Our target is an AB hydrolase-1 domain-containing protein from Candidatus Woesebacteria, and the site is a patch of its loops and helices.

Here is the target sequence: MKTIILPGYSLHNKDWAQDLKRELNLGHEIIVHNWEHWQGKASLSPRRETARILQELGEGEVNIIAKSVGTFICVILAPNLKGRVRKVILCGIPSVSNDRKEKFIDGLREIPSENVICFQNAGDPFASYDEVKIFLAGVSPKIKVIKKERSDHSYPYPEEFTRFLNE

And here is the starting binder, a nanobody, numbered sequentially like the target: QVQLVESGGGLVQAGGSLRLSCAASGYTFSIIEMGWFRQAPGKEREGVAAMNWDDGRPLYADSVKGRFTISRDKGKNTVYLQMDSLKPEDTATYYCAAALVSRGGVFSRQWGQGTQVTVSS

Computed backbone of the complex, before any changes:
């Protein structure tokens, strides 16, 4: 079993992901996925990043922790894992458009709702907790959405992530 | 479409200082991060400094830590790079870069035209 971290778009998400990896207490391998665009060489390509992630994961059961743009890659990646996805943590979903809703429906279809959780800051500048709660109710109404009392795009919740992944 | 307007490049002697600025303007967007990349002839473009727009935290390449300072004016959508103790190795075209997200959730990076920084020994 492995847990992969799919971070946000900006360079600062590298530090967030490395800090999270150090603080998670899971007892199995934790992979931080590094986006190619952090090196300034390319634009974000979901197809290419999905291929790179599949190579990193190899075989076996997988948990996913996805933040911000990482949540968009998560829903593309999950069907390509063909039932290997055990649990998914979403945080900081940055857009709640109808087009995104359909992509989340498709990407999460094979994962039981009790194995998906979302953490969303109340005042997240890209999408509020209230907006994401409505959005995820339209994706799967049983997905739990946890409100956090922050107004930024920071998701430093290693204890809650560990608890969910160990349940 | 977002436009990035850079200024502040030029020629300076080693040990000298320059200050770059970059203002973002244009259609509706959300700034995630603004910062600077540089490219010397025959080399790959590399990150120099970045400013997380939400909380104002800076990030620096190891080669510039302690010499360069990134700052912002959030109200003007402007990022600044104070470059002190300049070395000939800092000679490059410096590009402003902004990581943006549209209302539809499309993530992109926009680039300025670049400004030349030349450090003579």
């Amino acid at each position: 079993m492995k847990t992969i971290i799919l971070p946000g778009y900006s360079l600062h998400n590298k530090d967030w992901a490395q800090d999270l990896k150090r603080e998670l207490n899971l007892g199995h391998e934790i992979i931080v996925h590094n986006w190619e665009h952090w090196q300034g060489k390319a634009s974000l390509s979901p197809r290419r990043e999905t291929a790179r992630i599949l190579q990193e994961l190899g075989e076996g059961e997988v948990n996913i922790i996805a933040k911000s743009v990482g949540t968009f890659i998560c829903v593309i990646l999950a069907p390509n894992l063909k039932g290997r996805v055990r649990k998914v943590i979403l945080c900081g979903i940055p857009s709640v458009s109808n087009d995104r809703k359909e992509k989340f429906i498709d990407g999460l279809r094979e994962i039981p709702s009790e194995n998906v959780i979302c953490f969303q800051n109340a005042g997240d500048p890209f999408a509020s907790y209230d907006e994401v709660k409505i959005f995820l109710a339209g994706v799967s109404p049983k997905i739990k959405v946890i409100k956090k009392e922050r107004s930024d795009h920071s998701y430093p919740y290693p204890e809650e992530f560990t608890r969910f992944l160990n349940e | 479409q977002v436009q990035l307007v850079e200024s502040g490049g030029g020629l300076v002697q080693a040990g000298g200082s320059l200050r770059l600025s970059c203002a973002a303007s244009g259609y509706t967007f959300s700034i995630i991060e603004m910062g600077w990349f540089r490219q010397a002839p025959g080399k790959e473009r590399e990150g120099v400094a970045a400013m997380n727009w939400d909380d104002g935290r800076p990030l620096y390449a190891d080669s510039v830590k302690g010499r360069f300072t990134i700052s912002r004016d959030k109200g003007k959508n402007t990022v600044y790079l104070q470059m002190d103790s300049l070395k000939p190795e800092d000679t490059a075209t410096y590009y402003c870069a902004a990581a943006l997200v549209s209302r539809g959730g499309v993530f992109s990076r926009q680039w300025g035209q670049g400004t030349q920084v030349t450090v003579s020994s």

The site included the target's Y9 to H12, H37 to K41, a hydrophobic group of V69, F72 and P94, and also F126, D152 and H153. All the structures and binding outcomes here were computed, and none was measured. In each round, a script made swaps in the best design so far, which I'll call the current lead.

We began with R109Q in CDR3, where the arginine hydrogen-bonded to the backbone of target H37. Predicted binding was essentially unchanged, so the starting design stayed. The glutamine bonded through its backbone to target Y9, while binder D54 lost its contacts. Perhaps these changes offset one another.

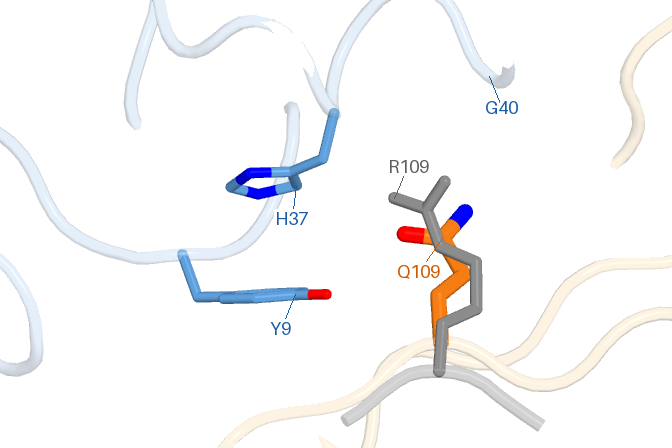
R109Q near target Y9, H37 and G40, with the old side chain gray, the new one orange and target residues blue. Each close-up shows one of several predicted models, with close polar atoms joined by dashes; a bond that most other predictions lack is treated as absent in the text.

Round two was D54Y/R103K/F107K. In CDR2, D54 met target D152 and H153. In CDR3, R103 grazed target S95, and F107 nestled against target Y9, V69, F72 and P94. The result was a large predicted loss, with no reliable placement of the binder. Putting a charge among hydrophobic residues was a plausible cause, though no swap was tested alone.

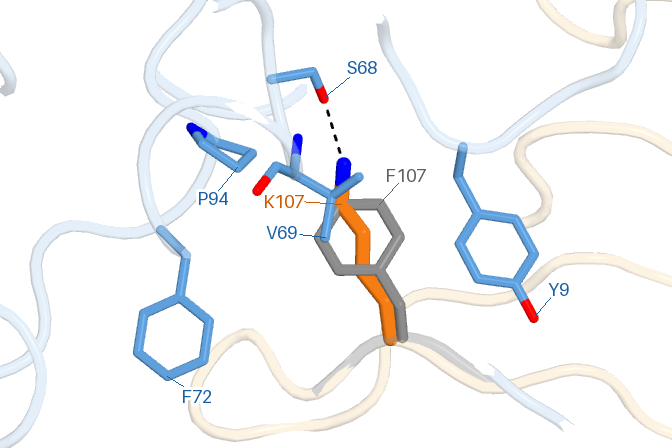
F107K with target Y9, V69, F72 and P94.

Next came I32L/V101I/R109Q. Both I32 in CDR1 and V101 in CDR3 rested on target F126, and R109 bonded to target H37. This was predicted to boost binding, and it became the current lead. L32 and I101 kept target F126, I101 also reached target P94, and Q109 bonded to target Y9. Binder E33 gained contacts with target L11 and H12. Since R109Q alone had been neutral, a better hydrophobic fit seemed the likelier explanation.

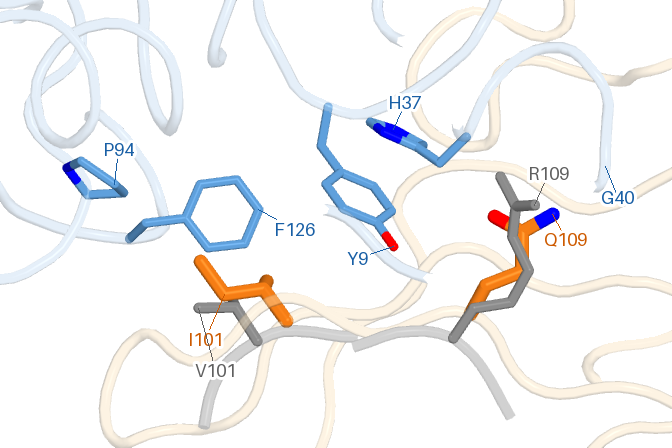
R109Q and V101I with target Y9, H37, P94 and F126.

Round four tried N52S/D54E/G104D. In CDR2, N52 touched target H12 and made a backbone hydrogen bond to it, while D54 sat beside target D152. G104 in CDR3 brushed target S95. The variant was predicted to bind more weakly and was dropped. S52 still touched the histidine but lost the bond, E54 lay against target F126 and H153, and D104 stayed peripheral. The missing bond or the loss of glycine's flexibility may have mattered.

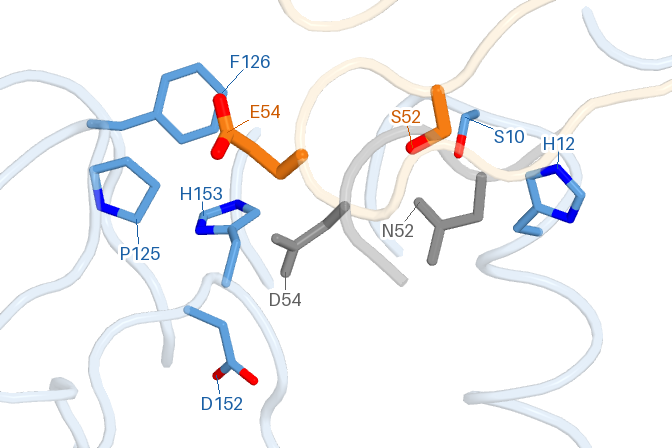
D54E and N52S with target H12, F126, D152 and H153.

Round five made one CDR1 swap, S30N, where the serine only skimmed target F126. It was predicted to diminish binding and was set aside. The asparagine actually made fuller contact with that ring, so the contacts did not explain the loss.

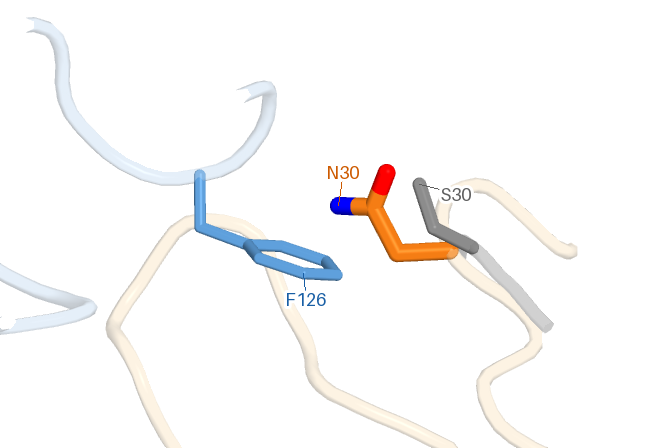
S30N beside target F126.

Then came E33R/R57S. In CDR1, E33 lay along target S10, L11 and H12, hydrogen-bonding to the backbone there and to the histidine. R57 in CDR2 bonded to that histidine through its own backbone. The pair was predicted to destabilize the complex severely, and no trustworthy arrangement emerged. Glutamate accepts hydrogen bonds, so a longer, positive donor probably could not replace it, although R57S may have contributed.

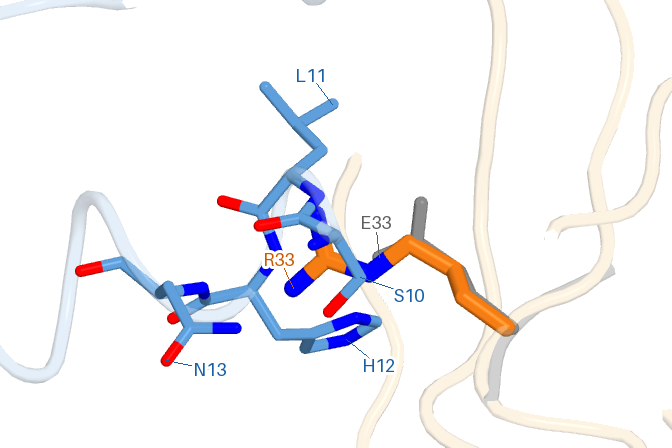
E33R laid onto the earlier design's pose, with target S10, L11, H12 and N13.

Round seven combined D54E/S108H. Binder D54 lay against target D152, acid beside acid, and S108 in CDR3 grazed target Y9. This brought a predicted gain, and both swaps were carried forward. E54 had no consistent contact, and H108 remained at the fringe of the tyrosine. Eased repulsion was one possibility, but a tentative one, since D54E had also been part of round four's loss.

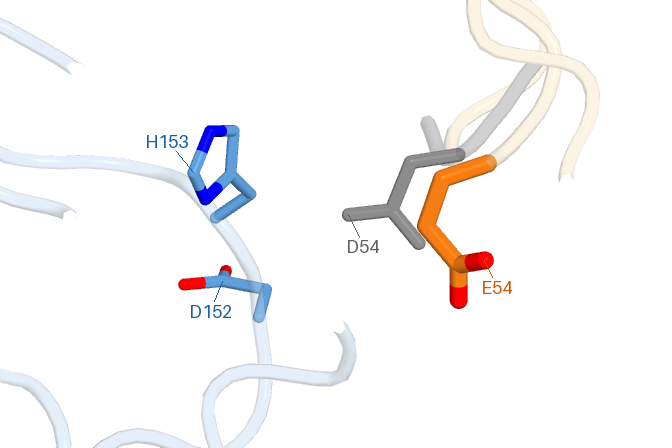
D54E with target D152 and H153.

In round eight, N52V/F107Y replaced the asparagine that leaned on target H12 and the phenylalanine among target Y9, V69, F72 and P94. The design was predicted to bind far more weakly and could not be positioned with confidence. Tyrosine's hydroxyl might have suited those hydrophobic neighbors poorly, or branched valine might have fitted badly beside the histidine.

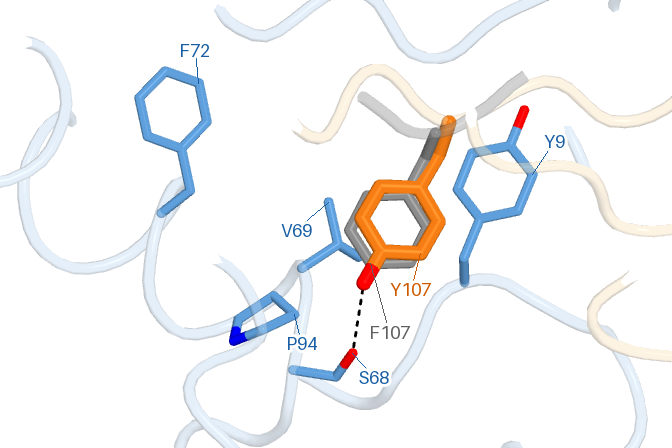
F107Y with target Y9, V69, F72 and P94.

Round nine, N52H/F107Y, changed the same residues, with the same target partners. The predicted loss was again large, and the binding geometry uncertain. The shared tyrosine drew suspicion, but binder N52 had been replaced both times too.

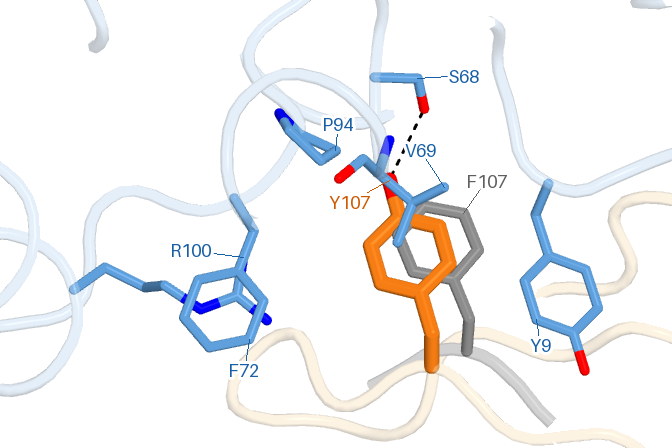
F107Y amid target Y9, V69, F72, P94 and R100.

Round ten was L59I/F107I. L59 in CDR2 rested on target L11 and H12, and F107 occupied its hydrophobic patch. The swaps were predicted to diminish binding sharply, leaving no dependable structure. Both kept their hydrophobic character, which suggested that shape or size mattered at one position or both.

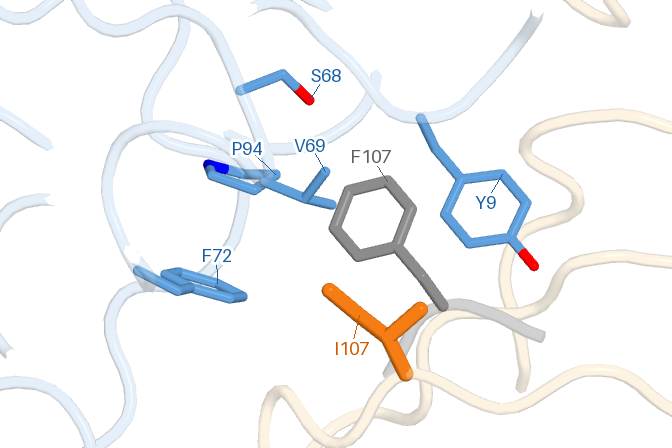
F107I with target Y9, V69, F72 and P94.

Round eleven, still building on round seven, made the swap A99D in CDR3, where the alanine touched target Y9. It was predicted to stabilize the complex greatly and became the current lead. The aspartate kept that contact, reached target S10 and hydrogen-bonded to it, while the binder's framework F37 picked up target Q39. Here a single swap earned the credit, probably because its short side chain placed an acceptor beside the serine's hydroxyl.

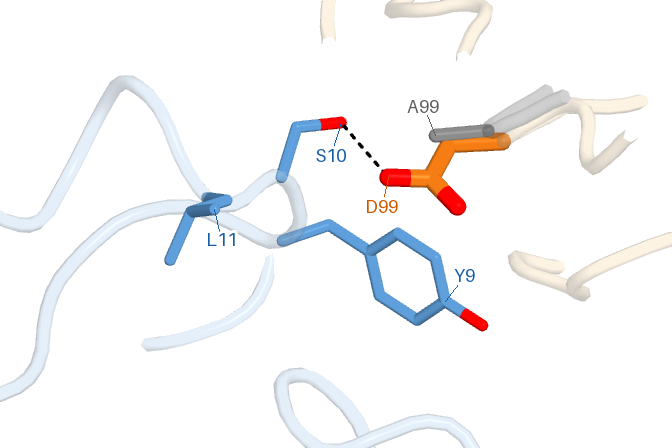
A99D with target Y9, S10 and L11.

On to L32V/N52L. Binder L32 now lay against both Y9 and F126 of the target, and binder N52 against target H12. A large predicted loss followed, with no credible pose to inspect. Valine may have been too short to span the aromatic rings, or leucine a poor substitute for a polar amide.

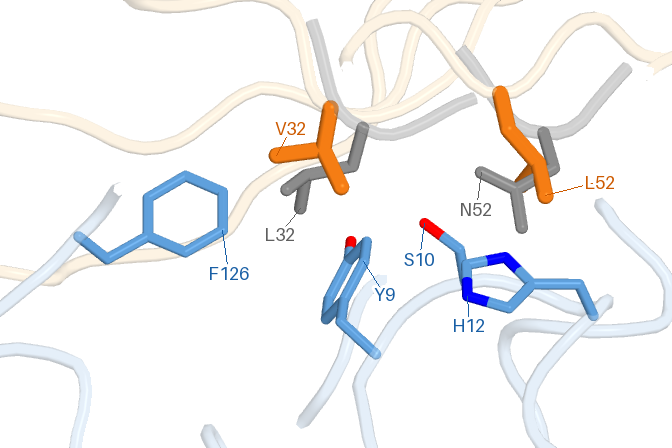
L32V and N52L with target Y9, S10, H12 and F126.

Round thirteen tried G105Q/Q109Y in CDR3. The glycine lightly brushed target F72, S95 and R100, and the glutamine's backbone bonded to target Y9. The variant was predicted to bind more weakly and was not kept. Y109 met target Y9 and S10 and bonded to the backbone of target L11, while Q105 grazed target F126. The binder shifted, gaining contacts around target S10 and L11 but losing L32's packing on target Y9 and the framework's packing on target Q39 and K41. Apparently that was a poor trade.

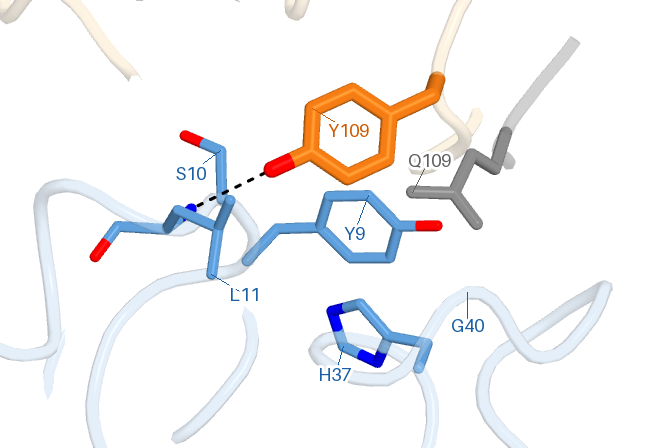
Q109Y with target Y9, S10, L11, H37 and G40.

Round fourteen, H108S/Q109R, restored two starting residues. H108 had skimmed target Y9, and Q109 had its backbone bond there. Predicted binding held about level, and the current lead stayed. S108 remained marginal, R109 kept the backbone bond and added one to target H37, and binder F37 lost target Q39. Neither choice seemed decisive, which fitted contacts that were slight or made through the backbone.

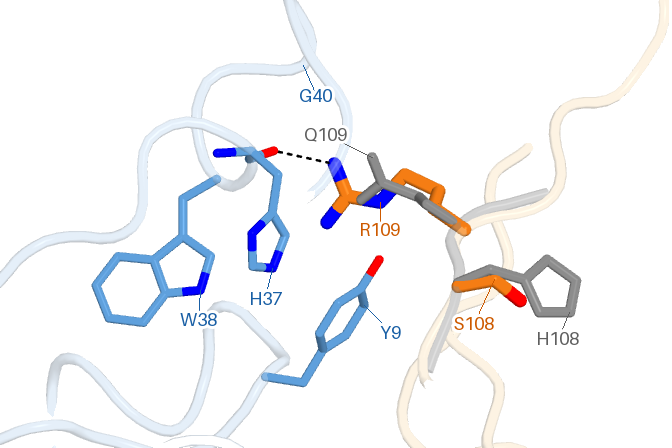
Q109R and H108S with target Y9, H37, W38 and G40.

In round fifteen, D99K replaced the aspartate that touched target Y9 and bonded to target S10. It was predicted to destabilize the complex drastically, and no reliable pose remained. Long, positive lysine cannot accept that bond. Since alanine had been tolerated without it, added bulk or positive charge probably hurt as well.

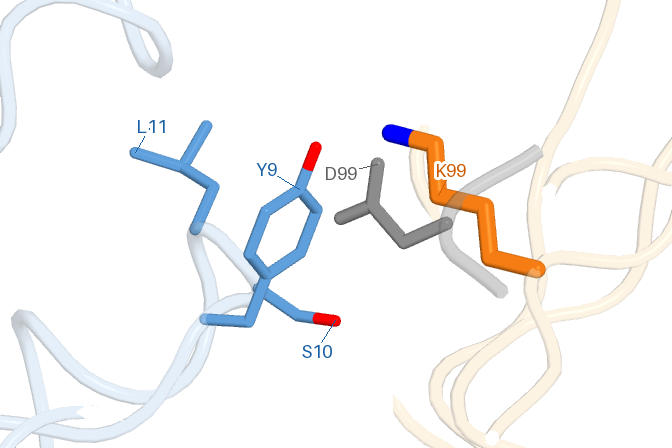
D99K with target Y9, S10 and L11.

So the best design came from round eleven. It carried I32L/D54E/A99D/V101I/S108H/R109Q, had a confidently modelled interface, and was predicted to bind far more tightly than the start.

Here is its sequence: QVQLVESGGGLVQAGGSLRLSCAASGYTFSILEMGWFRQAPGKEREGVAAMNWEDGRPLYADSVKGRFTISRDKGKNTVYLQMDSLKPEDTATYYCAADLISRGGVFHQQWGQGTQVTVSS

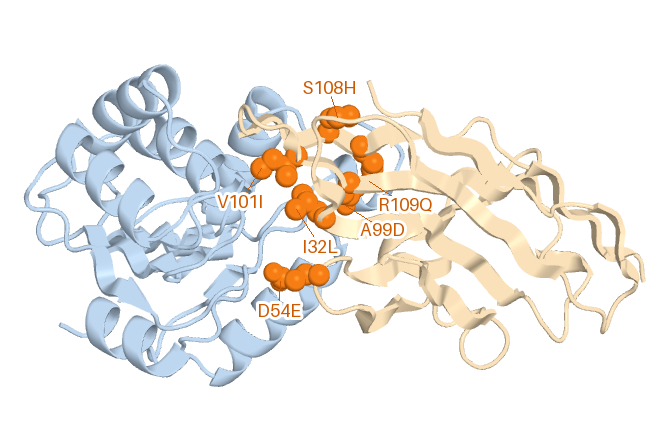
The whole final complex, with the target pale blue, the binder pale orange and side chains that differ from the start as orange spheres.

What, then, did this target want? Along its Y9 to H12 stretch, the predictions favored hydrogen-bond acceptors from the binder: most clearly a short acid at 99, alongside the original E33, with N52 and L59 against the target's histidine. They favored aliphatic L32 and I101 against target F126, and phenylalanine at 107 against target Y9, V69, F72 and P94. The binder's framework completed the interface, with F37 and W111 on target G40 and E44 in a salt bridge with target K41.

Binder position 109 accepted glutamine or arginine. The case for E54 was less clear, because the final model put it back beside target D152. The predictions argued most directly against lysine at 99 and asparagine at 30. They also disfavored every design that replaced binder E33, N52 or F107, although those swaps always came with others.